# A nanobody against a bacterial nucleotidyltransferase

The surface this nanobody covers is mostly a helix lined with small side chains, with loops alongside and charged residues around the edge. It belongs to our target, a nucleotidyltransferase family protein from Actinomycetota, and the sequence here may be just one domain of it. All the structures and effects below are a model's predictions, plausible but never checked by experiment.

The target: MSDCRAVRLAALLRAGGARFEVVGGTARHLAGDPRVPRDLDVAVRPDDVEALAVALGGVGAVLDPARARRLRVLRVDTAYGPLDVFVGAA

The starting nanobody: EVQLVESGGGQVETGGSLRLSCQASGSTSRISIVAWFRQRPGKEREFVATIKRSDGRTTYGSSVKGRFTISRDNAKSTVYLQMNSLKPEDTAVYYCYALLGGSNSWGQGTQVTVSS

Co-folded model of the target and the binder:
């Protein structure tokens, strides 16, 4: 199962203290779609953006919480592939 | 720019305690979150604890909750990690991390060794 780098990235971010819902292609893959996603899509609450930023720091990436809240949709490149972040309404 | 210096590491027996310090210098007013991470031998770096500068809210990794306490002294620009009831599994290099909006800073790390 775990050859998928998006699944590995999600596990690393959760171990780093992030709270989020996996959505998009990775969620479909976890539900049985055989297509292996190239990036990780997550939905995160505004109050949880700082925890995501800290977890990303742990894998060598930077996320500005204020920018993420303002833009609501942004991409962060990581050594484990791209992360698309969707910041929900409070 | 922010520089972080950890101290307080060393060797201690199982059940013992240590207090790590992370002193920040430079543009410290820009820091929004300070965190501790650790890297155990042969493992990926893992989250230990955070403290949010604006309100002091803390969070902890599940393996350290109840045993470790993160705190800060604003006058000294210092964040502490009090580590109690130490176990051999806590042996690691401990790193201080600061988030500064769109950038971050890491300390050099301090070794903690818990002997049985």
């Amino acid at each position: 199962m775990s050859d998928c780098r998006a699944v590995r990235l999600a596990a690393l971010l959760r171990a780093g203290g992030a709270r989020f819902e996996v959505v998009g292609g990775t969620a479909r893959h976890l539900a049985g779609d055989p297509r292996v996603p190239r990036d990780l899509d997550v939905a995160v609450r505004p109050d949880d953006v700082e925890a995501l930023a800290v977890a990303l720091g742990g894998v060598g990436a930077v996320l500005d919480p204020a920018r993420a809240r303002r833009l609501r949709v942004l991409r962060v490149d990581t050594a484990y592939g791209p992360l698309d972040v969707f910041v929900g309404a409070a | 720019e922010v520089q972080l210096v950890e101290s307080g590491g060393g060797q201690v027996e199982t059940g013992g305690s240590l207090r790590l310090s992370c002193q920040a210098s430079g543009s410290t007013s820009r820091i929004s979150i300070v965190a501790w991470f650790r890297q155990r031998p042969g493992k990926e770096r893992e989250f230990v604890a955070t403290i949010k500068r604006s309100d002091g809210r803390t969070t902890y990794g599940s393996s350290v909750k109840g045993r470790f306490t993160i705190s800060r002294d604003n006058a000294k620009s210092t964040v502490y990690l009090q580590m109690n009831s130490l176990k051999p599994e806590d042996t690691a290099v401990y790193y201080c991390y600061a988030l500064l909006g769109g950038s971050n800073s890491w300390g050099q790390g301090t070794q903690v060794t818990v002997s049985s």

Residues are numbered straight along each chain, not by an antibody scheme. The target's helix presents Glu50, Ala53, Val54, Gly57 and Gly58, and a loop from Ala61 to Asp64 leads on to Pro65. The binder covers the helix with Ile33 from CDR1, Thr50 from CDR2, Tyr97 and Leu99 from CDR3, and the framework residues Phe37 and Trp106. Its Phe47 lies over the target's Gly16 and Gly17.

Each mutant makes one change to the template, meaning the best design so far, and is judged against it.

1. Leu99→Tyr, when placed in the template, shifts predicted binding unfavorably. This CDR3 leucine rests against the target's Ala53 and Pro65, a nonpolar spot that suits an aliphatic side chain. With tyrosine, the model cannot place the binder reliably, perhaps because the ring needs more room than the spot offers.

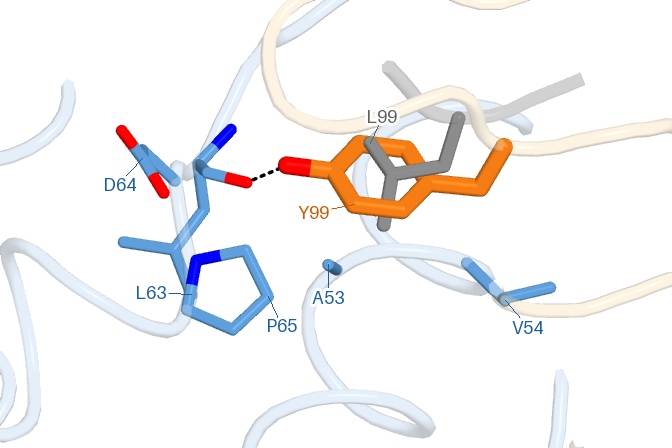
Leu99→Tyr near the target's Ala53 and Pro65, with the old side chain in gray, the new one in orange and target residues in blue. Dashes in these pictures mark polar contacts in a single prediction; a bond that most other predictions lack is treated as absent in the text.

2. Honestly, the Tyr97→Asn mutant looks like a step backward in the model. The CDR3 tyrosine lies on the target's Gly57, where the lack of a side chain leaves helix backbone open to a flat ring. Asparagine is short and polar and probably cannot cover that patch, though the complex is too uncertain to show its contacts.

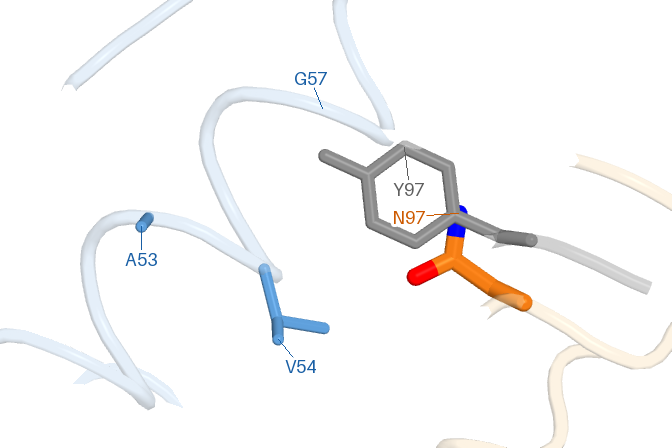
Tyr97→Asn beside the target's Ala53, Val54 and Gly57.

3. Versus the template, Asn104→Ser is predicted to bind about equally well. The asparagine, in CDR3, only grazes the target's Ala61 and Val62, and serine grazes Val62 alone. Elsewhere, the binder's Lys52 comes close to the target's Arg69, another positive charge. One small polar residue seems to stand in for the other, and the template stays as it is.

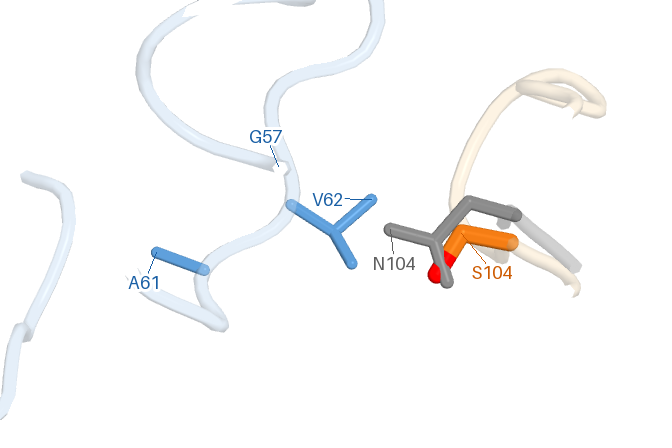
Asn104→Ser with the target's Gly57, Ala61 and Val62.

4. Introducing Gly102→Lys into the binder keeps its predicted affinity about the same. The CDR3 glycine brushes the target's Val62 and Asp64, while lysine leans on Asp64 without forming a salt bridge. The binder's Arg57 also gains a hydrogen bond to the backbone of the target's Asp47. These additions bring no clear benefit, so the change is not kept.

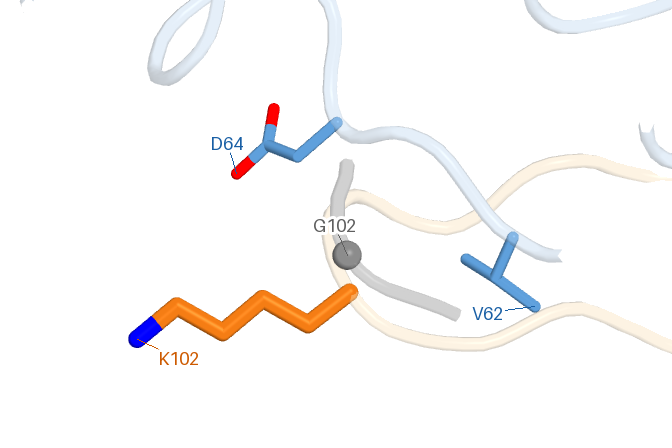
Gly102→Lys next to the target's Val62 and Asp64.

5. For binding to the target, Gly101→Gln is predicted to be detrimental. This CDR3 glycine skims the target's Leu63, Asp64 and Pro65, and with glutamine the binder's placement becomes uncertain. Glycine takes little space and allows unusual backbone angles, and the loop may rely on either property.

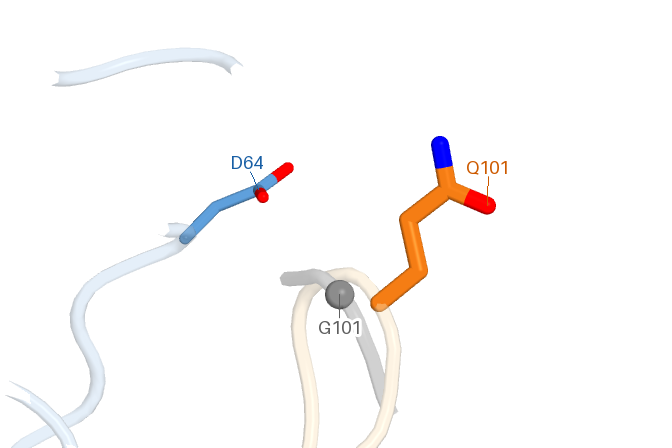
Gly101→Gln near the target's Asp64.

6. Ser103→Arg leaves the template's modelled binding roughly where it was. Both side chains make only glancing contact with the target's Val62, suggesting that this CDR3 position has open space around it. The binder's Asn104 picks up a hydrogen bond to the backbone of the target's Ala61, while its Lys52 nears the like-charged target Arg69. Serine stays.

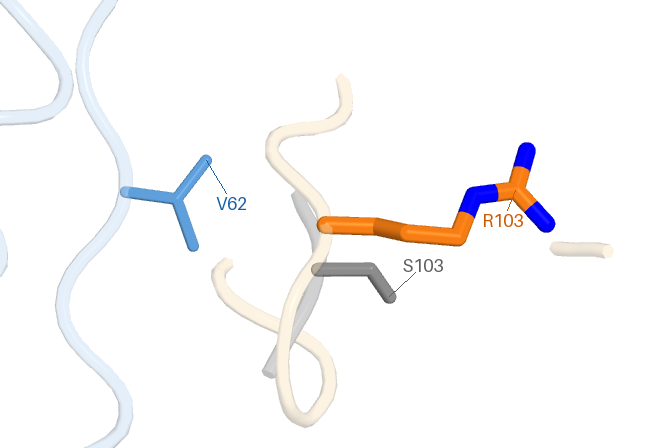
Ser103→Arg beside the target's Val62.

7. The Leu99→Met mutant looks like a setback for predicted binding. Methionine is nonpolar too, but it is longer and more flexible, and no dependable complex emerges to replace leucine's fit against the target's Ala53 and Pro65. Being greasy is apparently not enough here.

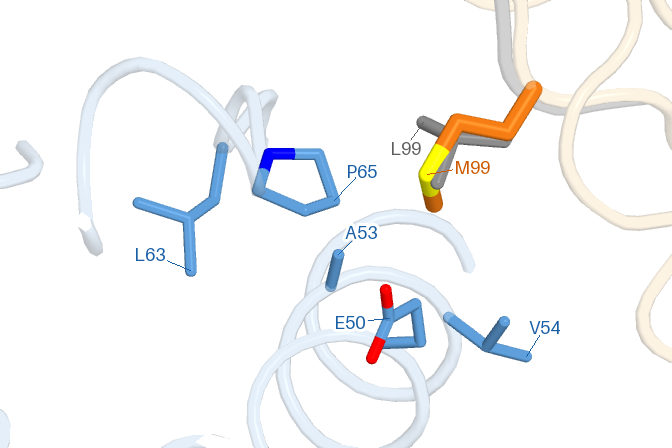
Leu99→Met among the target's Glu50, Ala53, Leu63 and Pro65.

8. Compared with the template, Gly101→Glu is expected to bind worse. Glycine's light touch on the target's Leu63 to Pro65 gives way to an unresolved arrangement. Repulsion from the target's Asp64 is conceivable, but neutral glutamine also does worse, so charge is unlikely to be the whole explanation.

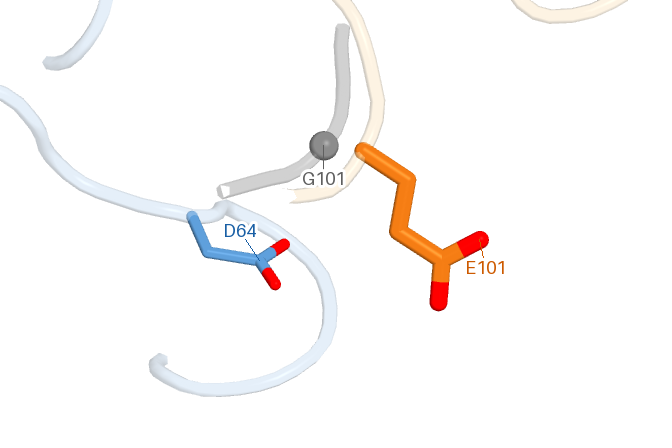
Gly101→Glu near the target's Asp64.

9. Putting Arg30→Ser into the binder preserves its computed affinity, more or less. Neither residue at this CDR1 position makes lasting contact with the target, which is probably why losing a long, charged side chain matters so little. The template keeps its arginine.

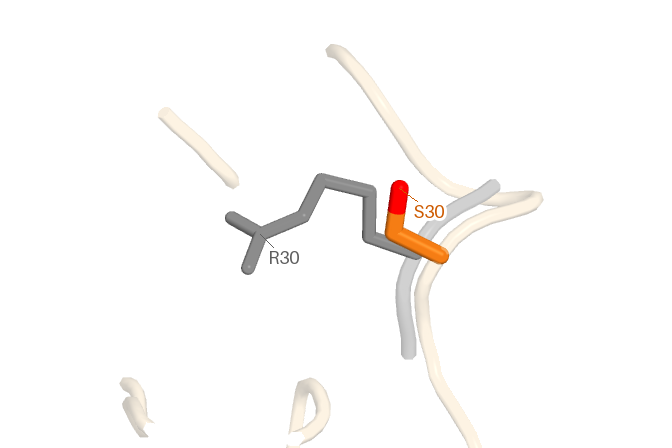
Arg30→Ser, with no target residue close enough to draw.

10. For predicted binding, Tyr97→Val is severely detrimental. The ring that covers the target's Gly57 is gone, and the model finds no convincing way to seat the binder. Nonpolar valine fares even worse than polar asparagine, which suggests that reach and flatness matter more here than hydrophobicity alone.

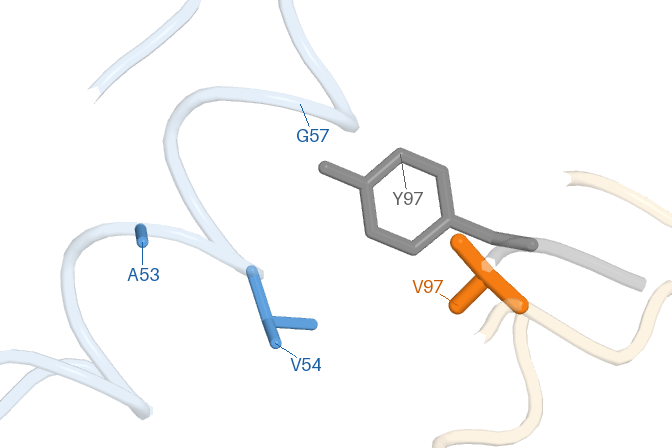
Tyr97→Val with the target's Ala53, Val54 and Gly57.

11. Ala35→Ile, placed in the template, shifts predicted binding sharply for the worse. The alanine, at the end of CDR1, just reaches the target's Val54, which the binder's Ile33, Phe37 and Thr50 already surround. The mutant has no trustworthy bound structure, but a likely reading is that this enclosed spot takes little more than a methyl group.

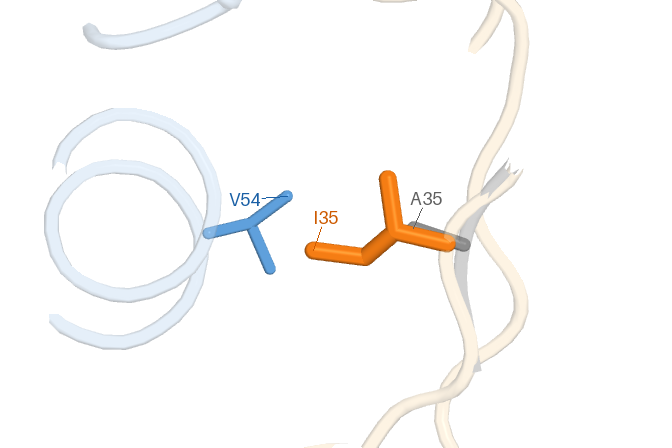
Ala35→Ile, laid onto the earlier design's pose, beside the target's Val54.

12. Frankly, the Asn104→Gly mutant looks like a step down in the predictions. Asparagine's faint contacts with the target's Ala61 and Val62 do not explain why, and the glycine version cannot be placed with any assurance. Since serine is tolerated, one possibility is that removing the side chain altogether makes CDR3 too floppy.

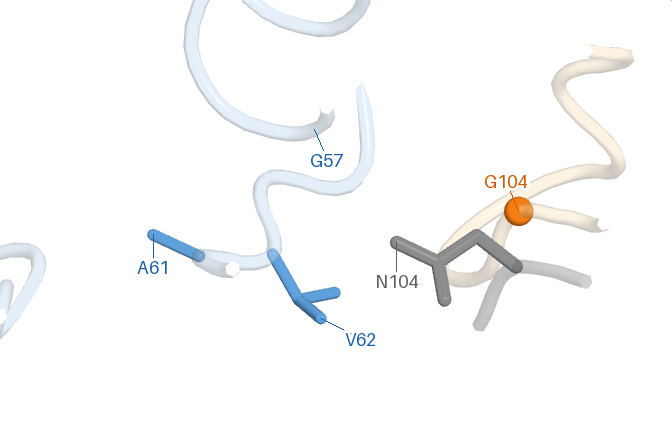
Asn104→Gly with the target's Gly57, Ala61 and Val62.

13. Against the template, Leu99→Ile is predicted to bind less well. Isoleucine has the same atoms as leucine but branches closer to the backbone, and its position against the target's Ala53 and Pro65 is left in doubt. At this size, the exact shape of the side chain seems to matter.

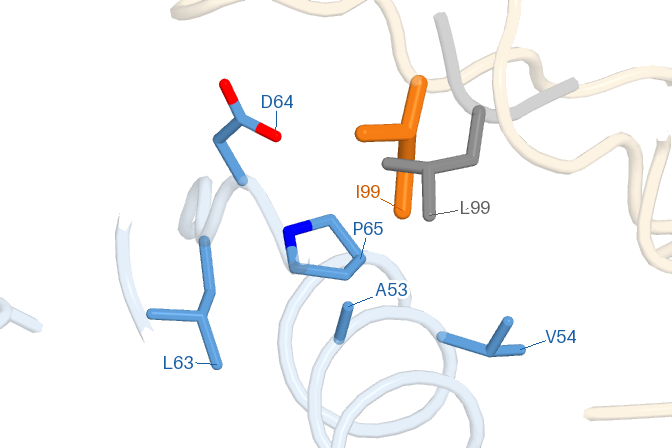
Leu99→Ile near the target's Ala53, Leu63 and Pro65.

14. Introducing Gly101→Lys lowers the binder's expected affinity. A positive charge might seem a natural partner for the target's Asp64, which the glycine brushes, but the model settles on no clear complex. Neutral, negative and positive replacements all do worse, pointing to space or backbone geometry as the likelier cause.

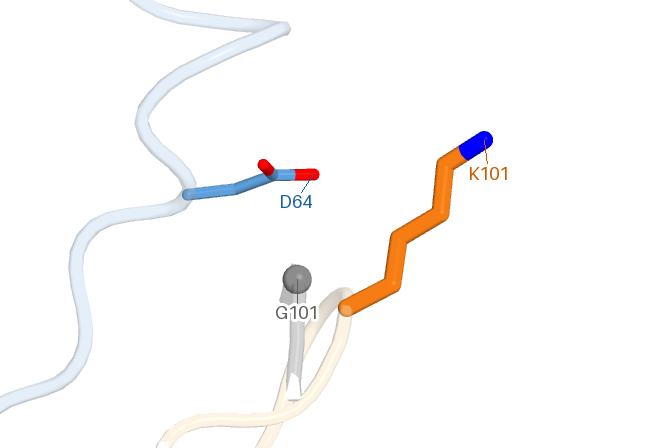
Gly101→Lys near the target's Asp64.

15. For binding to the target, Tyr97→Phe is predicted to be beneficial. Phenylalanine keeps the ring on the target's Gly57 and now also presses against its Val54. The binder's Asn104 gains a hydrogen bond to the backbone of the target's Ala61 as well. Dropping the hydroxyl plausibly lets the ring settle better on a nonpolar patch. This mutant becomes the template.

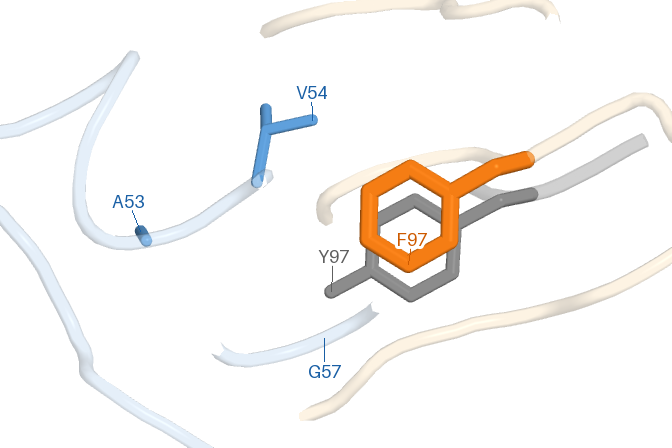
Tyr97→Phe against the target's Ala53, Val54 and Gly57.

16. Ile33→Val, added to the new template, shifts modelled binding favorably. Both versions of this CDR1 residue sit against the target's Glu50 and Val54, and elsewhere a salt bridge between the binder's Glu44 and the target's Arg8 is lost. The contacts therefore do not account for the gain, though one carbon fewer may ease the fit to the helix. Val33 is carried forward with Phe97.

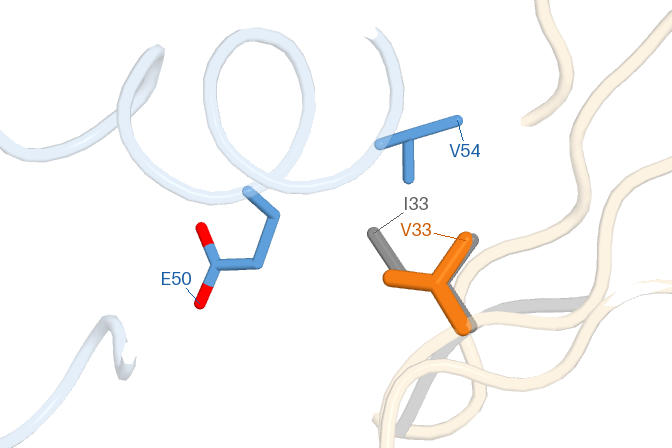
Ile33→Val against the target's Glu50 and Val54.

17. Honestly, the Lys52→Val mutant looks like a loss for predicted binding. The CDR2 lysine lies along the target's Glu50 and forms a salt bridge with it, despite the target's Arg69 nearby. Valine keeps the touch but neither charge interaction. The binder's Ala35 and Phe47 close on the target's Val54, and its Arg57 hydrogen-bonds to the target's Asp47 backbone, while its Leu99 and Trp106 lose the target's Glu50 and Gly58, respectively. The salt bridge appears to be worth the nearby repulsion, and lysine stays.

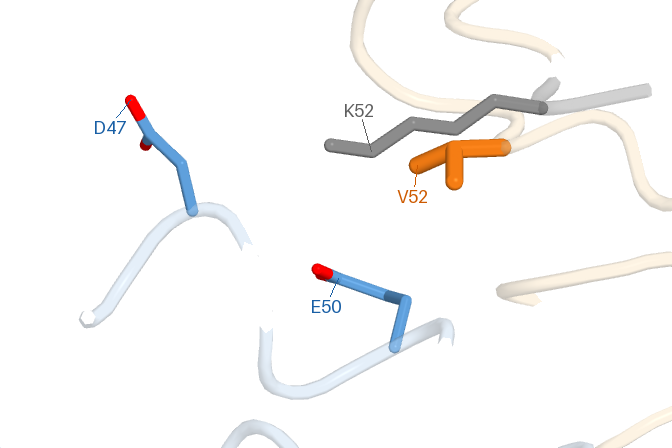
Lys52→Val beside the target's Asp47 and Glu50.

18. Versus the template, Ala35→Asp is predicted to bind far worse. It replaces a methyl group at the edge of the target's Val54 with a carboxylate, and no credible bound arrangement results. Burying a charge is generally costly, but isoleucine does very badly too, so the shared problem may be lack of room.

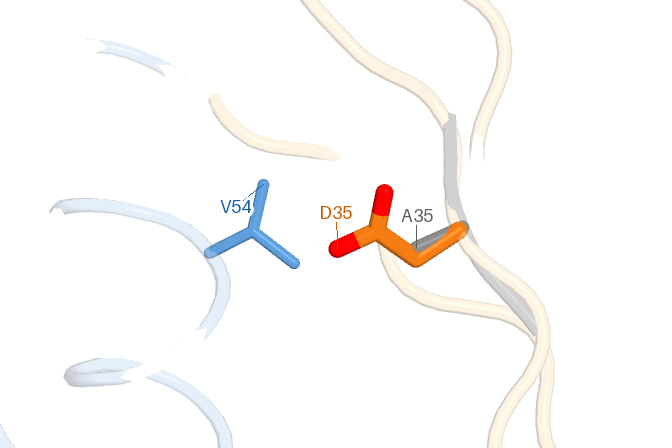
Ala35→Asp, laid onto the earlier design's pose, next to the target's Val54.

19. Introducing Leu99→Val into the binder raises its predicted affinity. Valine holds on to the target's Ala53 and Pro65 and gives up the contact that leucine makes with its Glu50 in this template. The binder's Ala35 and Phe47 now sit against the target's Val54, and its Lys52 hydrogen-bonds to the target's Asp47 backbone, although its Trp106 leaves the target's Gly58. A shorter side chain may let the binder nestle closer, which fits the poorer results with tyrosine, methionine and isoleucine, though those come from the earlier template. The change is kept.

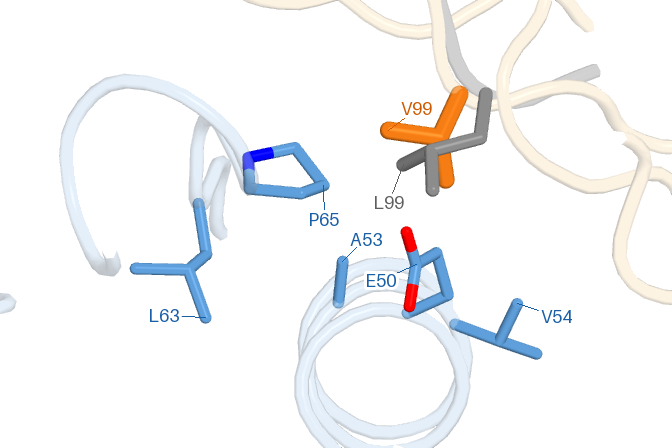
Leu99→Val among the target's Glu50, Ala53, Val54 and Pro65.

The best design overall combines Tyr97→Phe, Ile33→Val and Leu99→Val. It is predicted to bind far better than the starting nanobody, and the model is confident about its interface.

The final sequence: EVQLVESGGGQVETGGSLRLSCQASGSTSRISVVAWFRQRPGKEREFVATIKRSDGRTTYGSSVKGRFTISRDNAKSTVYLQMNSLKPEDTAVYYCFAVLGGSNSWGQGTQVTVSS

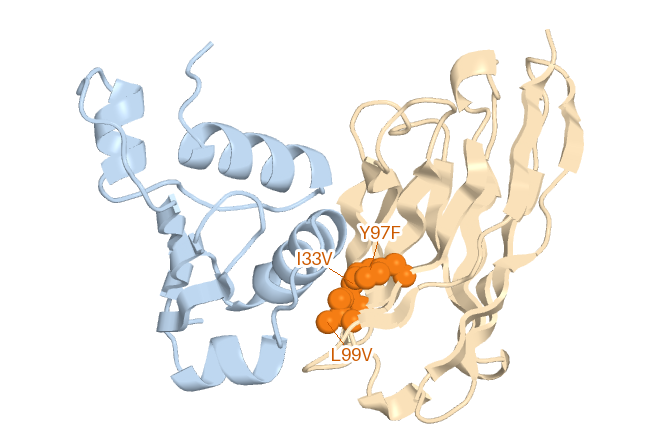
The final complex, with the target in pale blue, the binder in pale orange and the side chains that differ from the start as orange spheres.

## What this target wants from a binder

The predictions favor a close, nonpolar fit around the target's Val54, supplied by the binder's Val33, Ala35, Phe37, Phe47, Thr50 and Phe97. Binder position 97 does best with a flat aromatic ring lacking a hydroxyl, spanning the target's Val54 and Gly57. Positions 33 and 99 prefer compact valines, with the latter against the target's Ala53 and Pro65.

At the rim, the predictions favor keeping the binder's Lys52, which in the final design forms salt bridges with the target's Asp47 and Glu50. Binder position 104 suits a small polar residue, and its asparagine hydrogen-bonds to the target's Ala61 backbone. Binder positions 30, 102 and 103 each tolerate the one replacement tried, with no clear gain.

On the binder, the model argues against bulk or charge at 35, short side chains at 97, anything larger than valine at 99, long side chains in place of Gly101, glycine at 104 and giving up the charge at 52. Every predicted gain here comes from slightly trimming a side chain that already meets the target's helix.